# A nanobody interface with EthD

The target is the ethyl tert-butyl ether degradation protein EthD from Mesorhizobium sp. L-2-11.

Target sequence: MIGCLRAVIPRMRDIDGWAFRPSFGRRRPTLRLVHSPFGQGMNQPMFTRTALFEGKILEGQEDAFFSAVEERLLPIWQRLPRVQDVRLYKPVRRDADAPEIFLVLEIDYPSIEAIEEAMASPERELAKSAHEAIMPMYEGRHYHLVSLRLANFLAASG

Starting nanobody, numbered sequentially along the chain: QVQLVESGGGLVQAGASLRLSCAASGSFSSGDVSFMGWYRQAPGKQRELVAAISIGSGEINYADSVKGRFTISRDRAKNMVYLQMNSLKPEDTAVYYCNFKTFYEDRNESSWGQGTQVTVSS

Modelled complex:
Amino acid sequence: MIGCLRAVIPRMRDIDGWAFRPSFGRRRPTLRLVHSPFGQGMNQPMFTRTALFEGKILEGQEDAFFSAVEERLLPIWQRLPRVQDVRLYKPVRRDADAPEIFLVLEIDYPSIEAIEEAMASPERELAKSAHEAIMPMYEGRHYHLVSLRLANFLAASG
Amino acid sequence: QVQLVESGGGLVQAGASLRLSCAASGSFSSGDVSFMGWYRQAPGKQRELVAAISIGSGEINYADSVKGRFTISRDRAKNMVYLQMNSLKPEDTAVYYCNFKTFYEDRNESSWGQGTQVTVSS
Repeated sequence: MIGCLRAVIPRMRDIDGWAFRPSFGRRRPTLRLVHSPFGQGMNQPMFTRTALFEGKILEGQEDAFFSAVEERLLPIWQRLPRVQDVRLYKPVRRDADAPEIFLVLEIDYPSIEAIEEAMASPERELAKSAHEAIMPMYEGRHYHLVSLRLANFLAASG
Repeated sequence: QVQLVESGGGLVQAGASLRLSCAASGSFSSGDVSFMGWYRQAPGKQRELVAAISIGSGEINYADSVKGRFTISRDRAKNMVYLQMNSLKPEDTAVYYCNFKTFYEDRNESSWGQGTQVTVSS
């Protein structure tokens, strides 16, 4: 069943007014929300705002950089309104032609409106200010991707 | 795009002073600048922080090796940043780079200049 399960993402809920409206014509360009096959706690839509830090940490600054992220930034990110989870990743391998990403931050929210509330909050202004503490330690930029979780499948051999 | 040009480098004797300047130009709002800094890199060594201004807090940071001798300052109206370097030592010999970071809509962008050489002879 594994190959079929991986090839087929559960289709969106087809009940009671769950419908995305396409912006062009009658077709929806956005993905449908679907019922999760993994139980009721996993059925709620969830959004992740991902920050990708592209560039490089200056040589000799890696320990100081990650210490500052964990000590100064993470406590503020955990206090953002409506935040459900905060995940921090250090990339350790990439394809040779892929962007050089040195930090990935994922923050889960229940909705787009929750993200907007967090971005308008005093905690976000504190995070912006605290970010200045790590700016001397790296060169590059960061930007965001907001994703809707489509499905969550357990490994077939688990 | 922010473009940065450093100037003011040169060859001087130990004990002398130099003033480096960095001019920012290009497409950006001056209100979005969140960080201005000077870094240096000696041959065969890593680039290191010399001095920085955190715009939001107004905090100024100096490397320990330059405290009391170097002063960073800025001209807010012209998007200029300066490094006054007094009591120069041979150990200050390096290429000096200007760095600006902008922060807008929870994103940052970083720009570097091409560098200006400072050589301090004993």

All structures and binding effects here are computed estimates, not measurements.

## CDR1 and the front of CDR3

The first variant carries F35Y in the binder's CDR1, and predicted binding deteriorates. F35 rests against target M135 and P136, whereas with tyrosine the complex cannot be placed reliably. The added hydroxyl may suit this nonpolar patch poorly. The starting design remains the baseline.

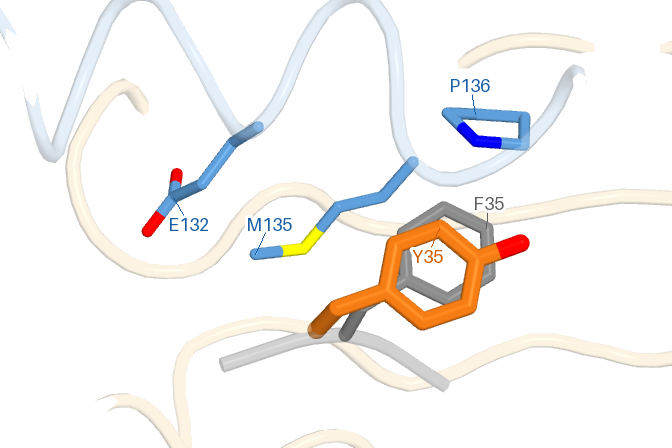
F35Y near target E132, M135 and P136, with the old side chain gray, the new one orange and target residues blue. The close-ups each come from a single predicted structure, whose polar contacts are dashed; a bond that most other predictions lack is treated as absent in the text.

T102V, in CDR3, is likely to be highly beneficial for binding. Neither residue makes steady contact with the target, and binder D106 and N108 even lose some interactions, so the contacts do not explain the gain. Replacing a hydroxyl with a methyl may stabilize the loop's shape. V102 enters the baseline.

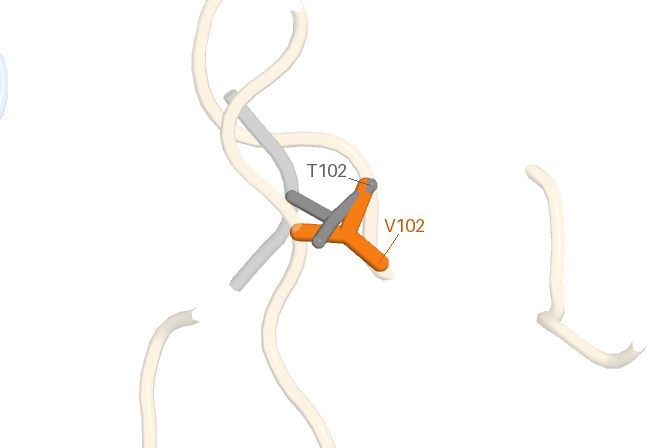
T102V, with no target residue close enough to be drawn.

In silico, the CDR3 pair F103W and S110D should raise affinity greatly. Tryptophan keeps phenylalanine's contacts with target K128 and H142 and also reaches H131. Aspartate stays against target G140, as serine did, and adds a hydrogen bond to its backbone, while binder N108 stops packing against H142. The broader ring and the new bond could both help, but their shares cannot be separated. Both are carried forward.

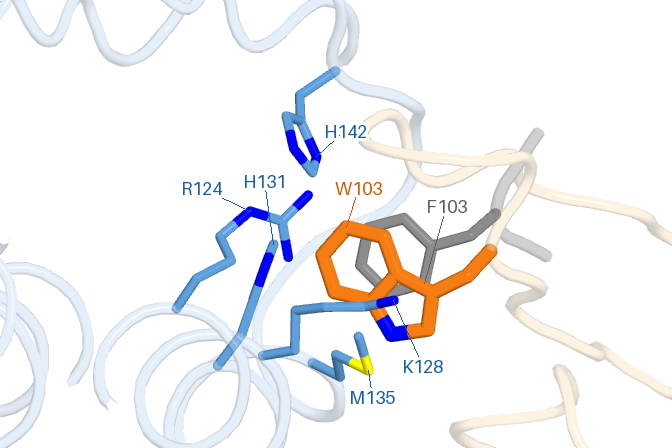
F103W beside target R124, K128, H131, M135 and H142.

## Position 54 and the flanks of CDR3

S54G, in CDR2, seems in the model to help binding. Serine lies against target E132, which glycine only grazes, but binder I55 and S57 now gain hydrogen bonds to that glutamate. Binder D106 also gains a backbone bond to target H144, while W103 loses touch with H131. Removing the side chain probably lets the loop settle around E132. G54 joins the baseline.

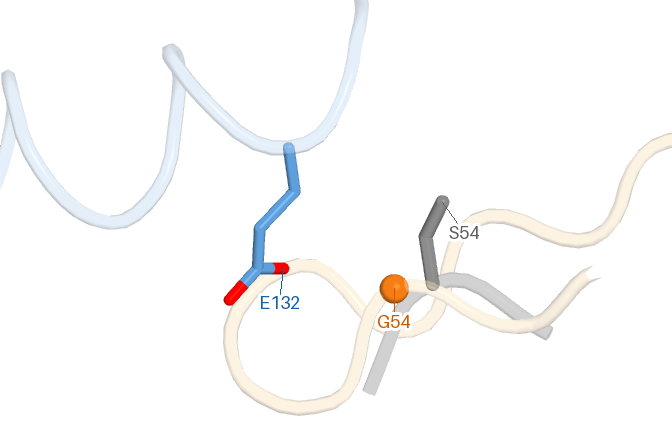
S54G beside target E132.

With K101D in CDR3, predicted binding deteriorates sharply. Lysine lies along target M135 and Y138 and donates a hydrogen bond to the Y138 backbone. Aspartate is too short to offer the same packing and lacks the donor, which may be why the variant finds no dependable binding position. K101 stays.

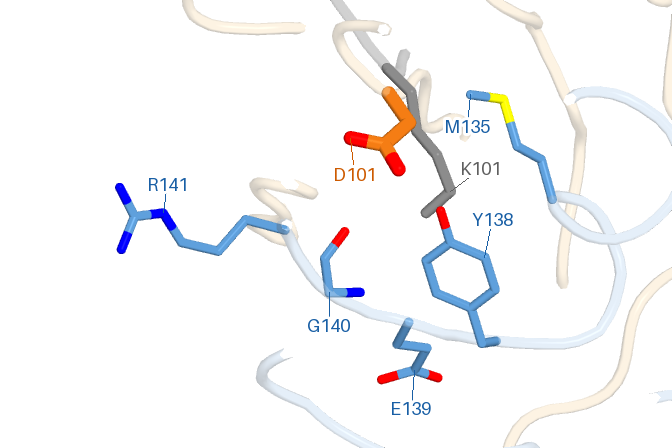
K101D, laid onto the earlier design's pose, near target M135, Y138, E139, G140 and R141.

E109P, also in CDR3, is likely to be very detrimental to binding. Glutamate presses against target R141 and forms a salt bridge with it, whereas proline scarcely reaches it. Binder S57 gains a backbone bond to target S129, and binder R107 no longer sits close to the like charge of R141, but these changes evidently fall short. Both the lost charge pair and proline's constrained backbone may contribute. E109 is kept.

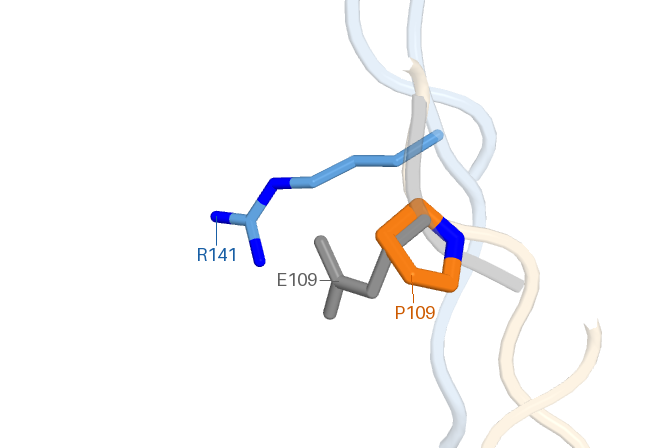
E109P beside target R141.

## Side chains at 56, 107 and 106

In silico, G56Y in CDR2 should leave affinity about the same. The backbone hydrogen bond to target E132 survives, and the ring adds contact with S129. What matters here appears to be the backbone, which either residue supplies. The baseline keeps glycine.

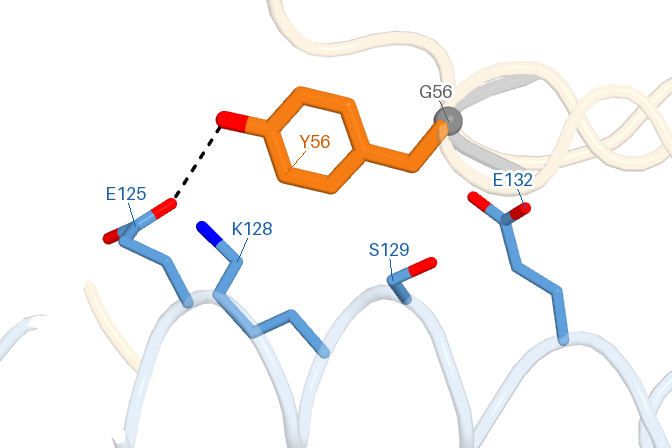
G56Y near target E125, K128, S129 and E132.

R107M, in CDR3, looks neutral for predicted binding. Methionine rests on target Y143 as arginine does, without bringing a positive charge near R141. Binder D110 also gains contact with target E139 and a backbone bond to G140. The apparent repulsion therefore seems to cost little, and R107 remains.

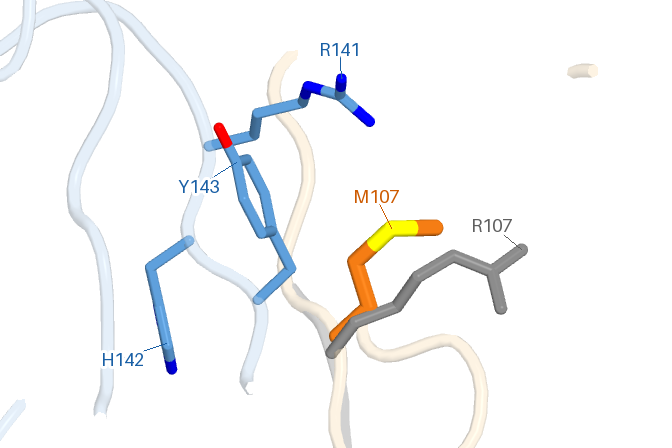
R107M beside target R141, H142 and Y143.

With D106W next door, predicted binding holds steady. Aspartate's salt bridges to target R49 and R124 give way to tryptophan packing against M119 and R124, while the backbone bond to H144 persists. Nonpolar contact may roughly compensate for the charge pairing. The baseline retains D106.

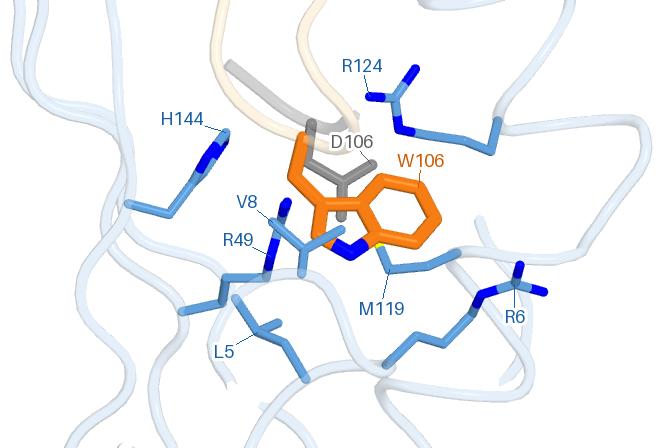
D106W among target L5, R6, V8, R49, M119, R124 and H144.

## CDR1 and CDR2 around target E132

Together, the binder edits F35L in CDR1 and E59G in CDR2 are likely to harm binding severely. Leucine still meets target M135 and P136 and also touches E132, but glycine gives up the salt bridge to target R72. The nanobody shifts: its D32 pairs with target K128 and V33 meets E132, while S34 leaves M135, and I55 and G56 lose their backbone bonds to E132. Either edit could drive this rearrangement, and neither is kept.

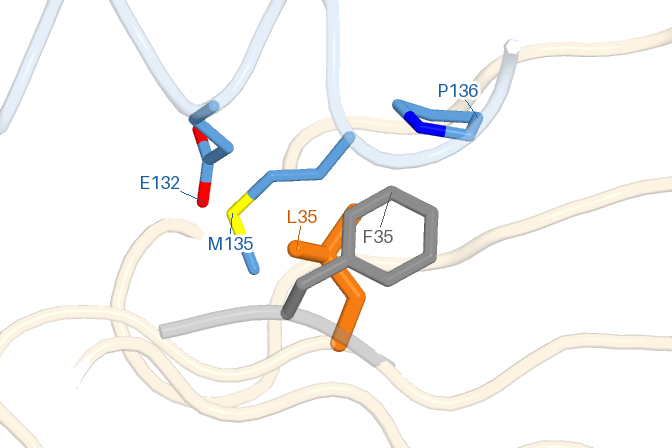
F35L beside target E132, M135 and P136.

In silico, G54W should lower affinity greatly. Where glycine hardly meets the target, tryptophan lies against E132 and P136 and hydrogen-bonds to the E132 backbone. Binder W103 and D110 gain contacts too. However, binder I55 and S57 lose their backbone bonds to E132, and binder E59 loses its salt bridge to target R72. With glycine ahead of both serine and tryptophan, the likely lesson is that CDR2 needs room here. G54 stays.

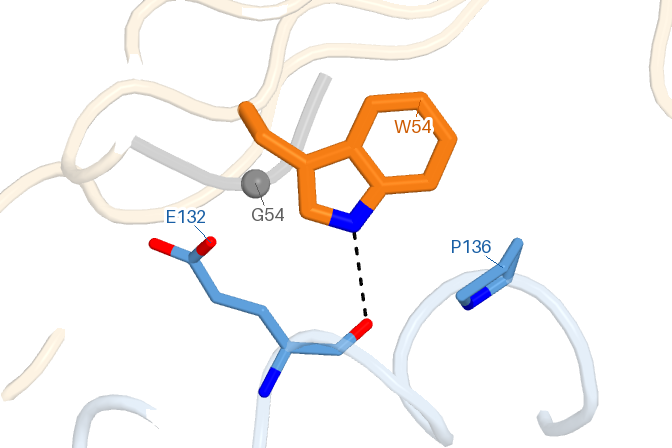
G54W beside target E132 and P136.

S57D, in the same loop, seems in the model to hurt binding. Serine hydrogen-bonds to target E132 through both backbone and side chain. Aspartate keeps the backbone bond but replaces the hydroxyl with a negative charge that presumably repels the glutamate. Binder W103 and D110 gain contacts, while links from the binder to target R72, H142 and H144 are lost. The baseline keeps S57.

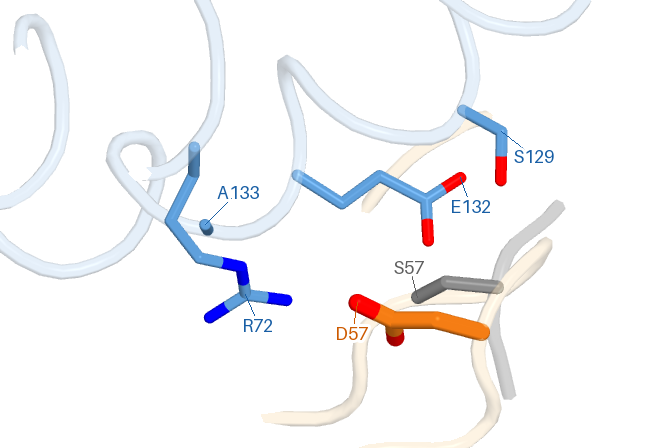
S57D near target R72, S129, E132 and A133.

## CDR3 along the target's H142 strand

With R107D and N108T together, predicted binding holds steady. Aspartate keeps the contact with target Y143, removes the like charge near R141 and hydrogen-bonds to H144. Threonine preserves asparagine's packing and backbone pairing with H142 and adds further hydrogen bonds to it. Elsewhere, binder S34 bonds to target E132 and W103 reaches H131, but D106 loses its backbone bond to H144. The new polar contacts may merely replace bonds to water. Neither edit is adopted.

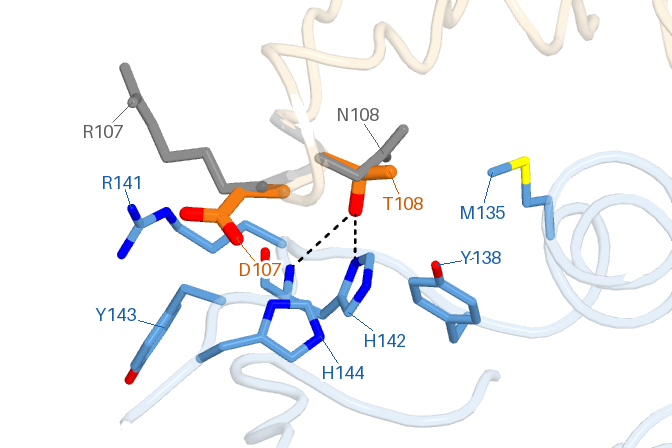
R107D and N108T near target M135, Y138, R141, H142, Y143 and H144.

The pair N108Q and D110N is likely to be detrimental to binding. Glutamine retains the H142 contacts, reaches target M135 and hydrogen-bonds to Y138, while binder K101 gains a bond to the M135 backbone. Asparagine at 110 still touches target G140 but loses aspartate's hydrogen bond to its backbone. That loss is a plausible cause, though this variant cannot isolate it. The baseline is unchanged.

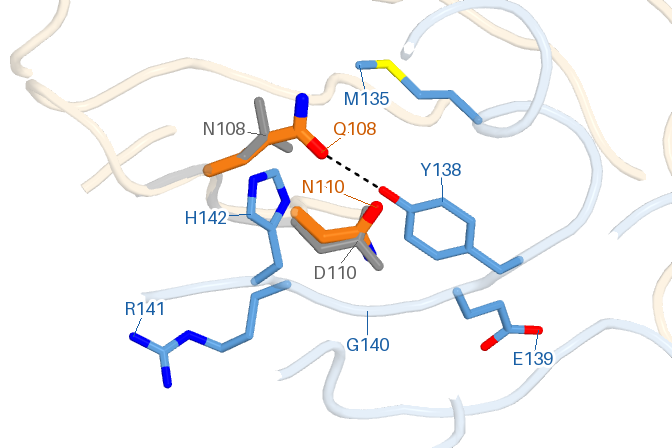
N108Q and D110N near target M135, Y138, E139, G140, R141 and H142.

In silico, N61W in CDR2 combined with N108L should make little difference to affinity. N61 only brushes target P136, whereas tryptophan covers E132, A133 and P136. Leucine keeps the packing and backbone pairing with target H142 and adds M135, and binder S34 gains a bond to E132. The contacts do not explain why the extra coverage brings no gain, and the two edits could offset each other. Neither is kept.

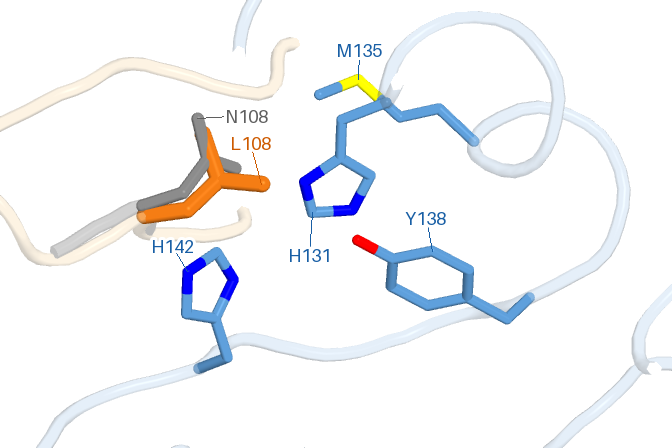
N108L near target H131, M135, Y138 and H142, with the old binder laid onto the new pose.

## What the target wants

The best design overall carries S54G, T102V, F103W and S110D. It is predicted to bind far better than the starting nanobody, with a confidently modelled interface.

Final sequence: QVQLVESGGGLVQAGASLRLSCAASGSFSSGDVSFMGWYRQAPGKQRELVAAIGIGSGEINYADSVKGRFTISRDRAKNMVYLQMNSLKPEDTAVYYCNFKVWYEDRNEDSWGQGTQVTVSS

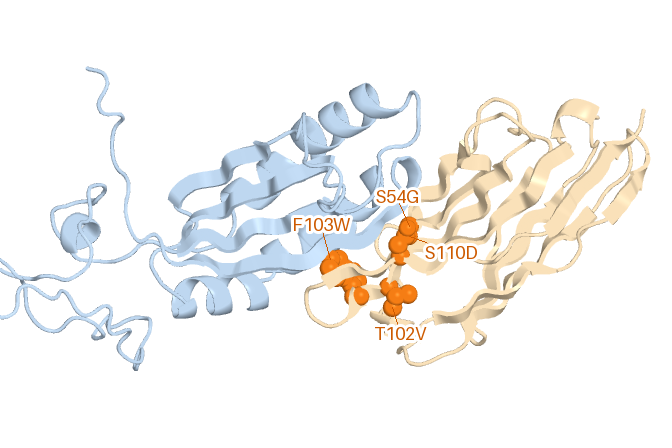
The final complex, with the target pale blue, the binder pale orange and side chains that differ from the start as orange spheres.

Along the target's helix, the predictions favor a CDR2 that offers hydrogen-bond donors to E132: the backbone of binder residues 55 to 57 and the S57 hydroxyl, with glycine at 54 leaving room. Binder F35 covers target M135 and P136, and binder E59 pairs with target R72. The untested framework contacts include binder Y39 and L49 at target P136, and binder R47 and W112 at target E139.

In CDR3, the predictions favor a long hydrogen-bond donor such as lysine at 101, valine at 102 and glutamate at 109 facing target R141. They also favor tryptophan at 103, against target K128 and H142, together with aspartate at 110, bonded to G140. Backbone bonds from binder 106 and 108 to target H144 and H142 line the strand. Side chains at 56, 106 and 107 appear more forgiving, as do those at 61 and 108, although these two change only in paired edits.

The predictions argue against tyrosine at 35, bulk at 54, aspartate at 57 or 101, and proline at 109, as well as the pairs F35L with E59G and N108Q with D110N. Added contact alone is a poor guide to predicted affinity, especially when it costs the hydrogen bonds around target E132.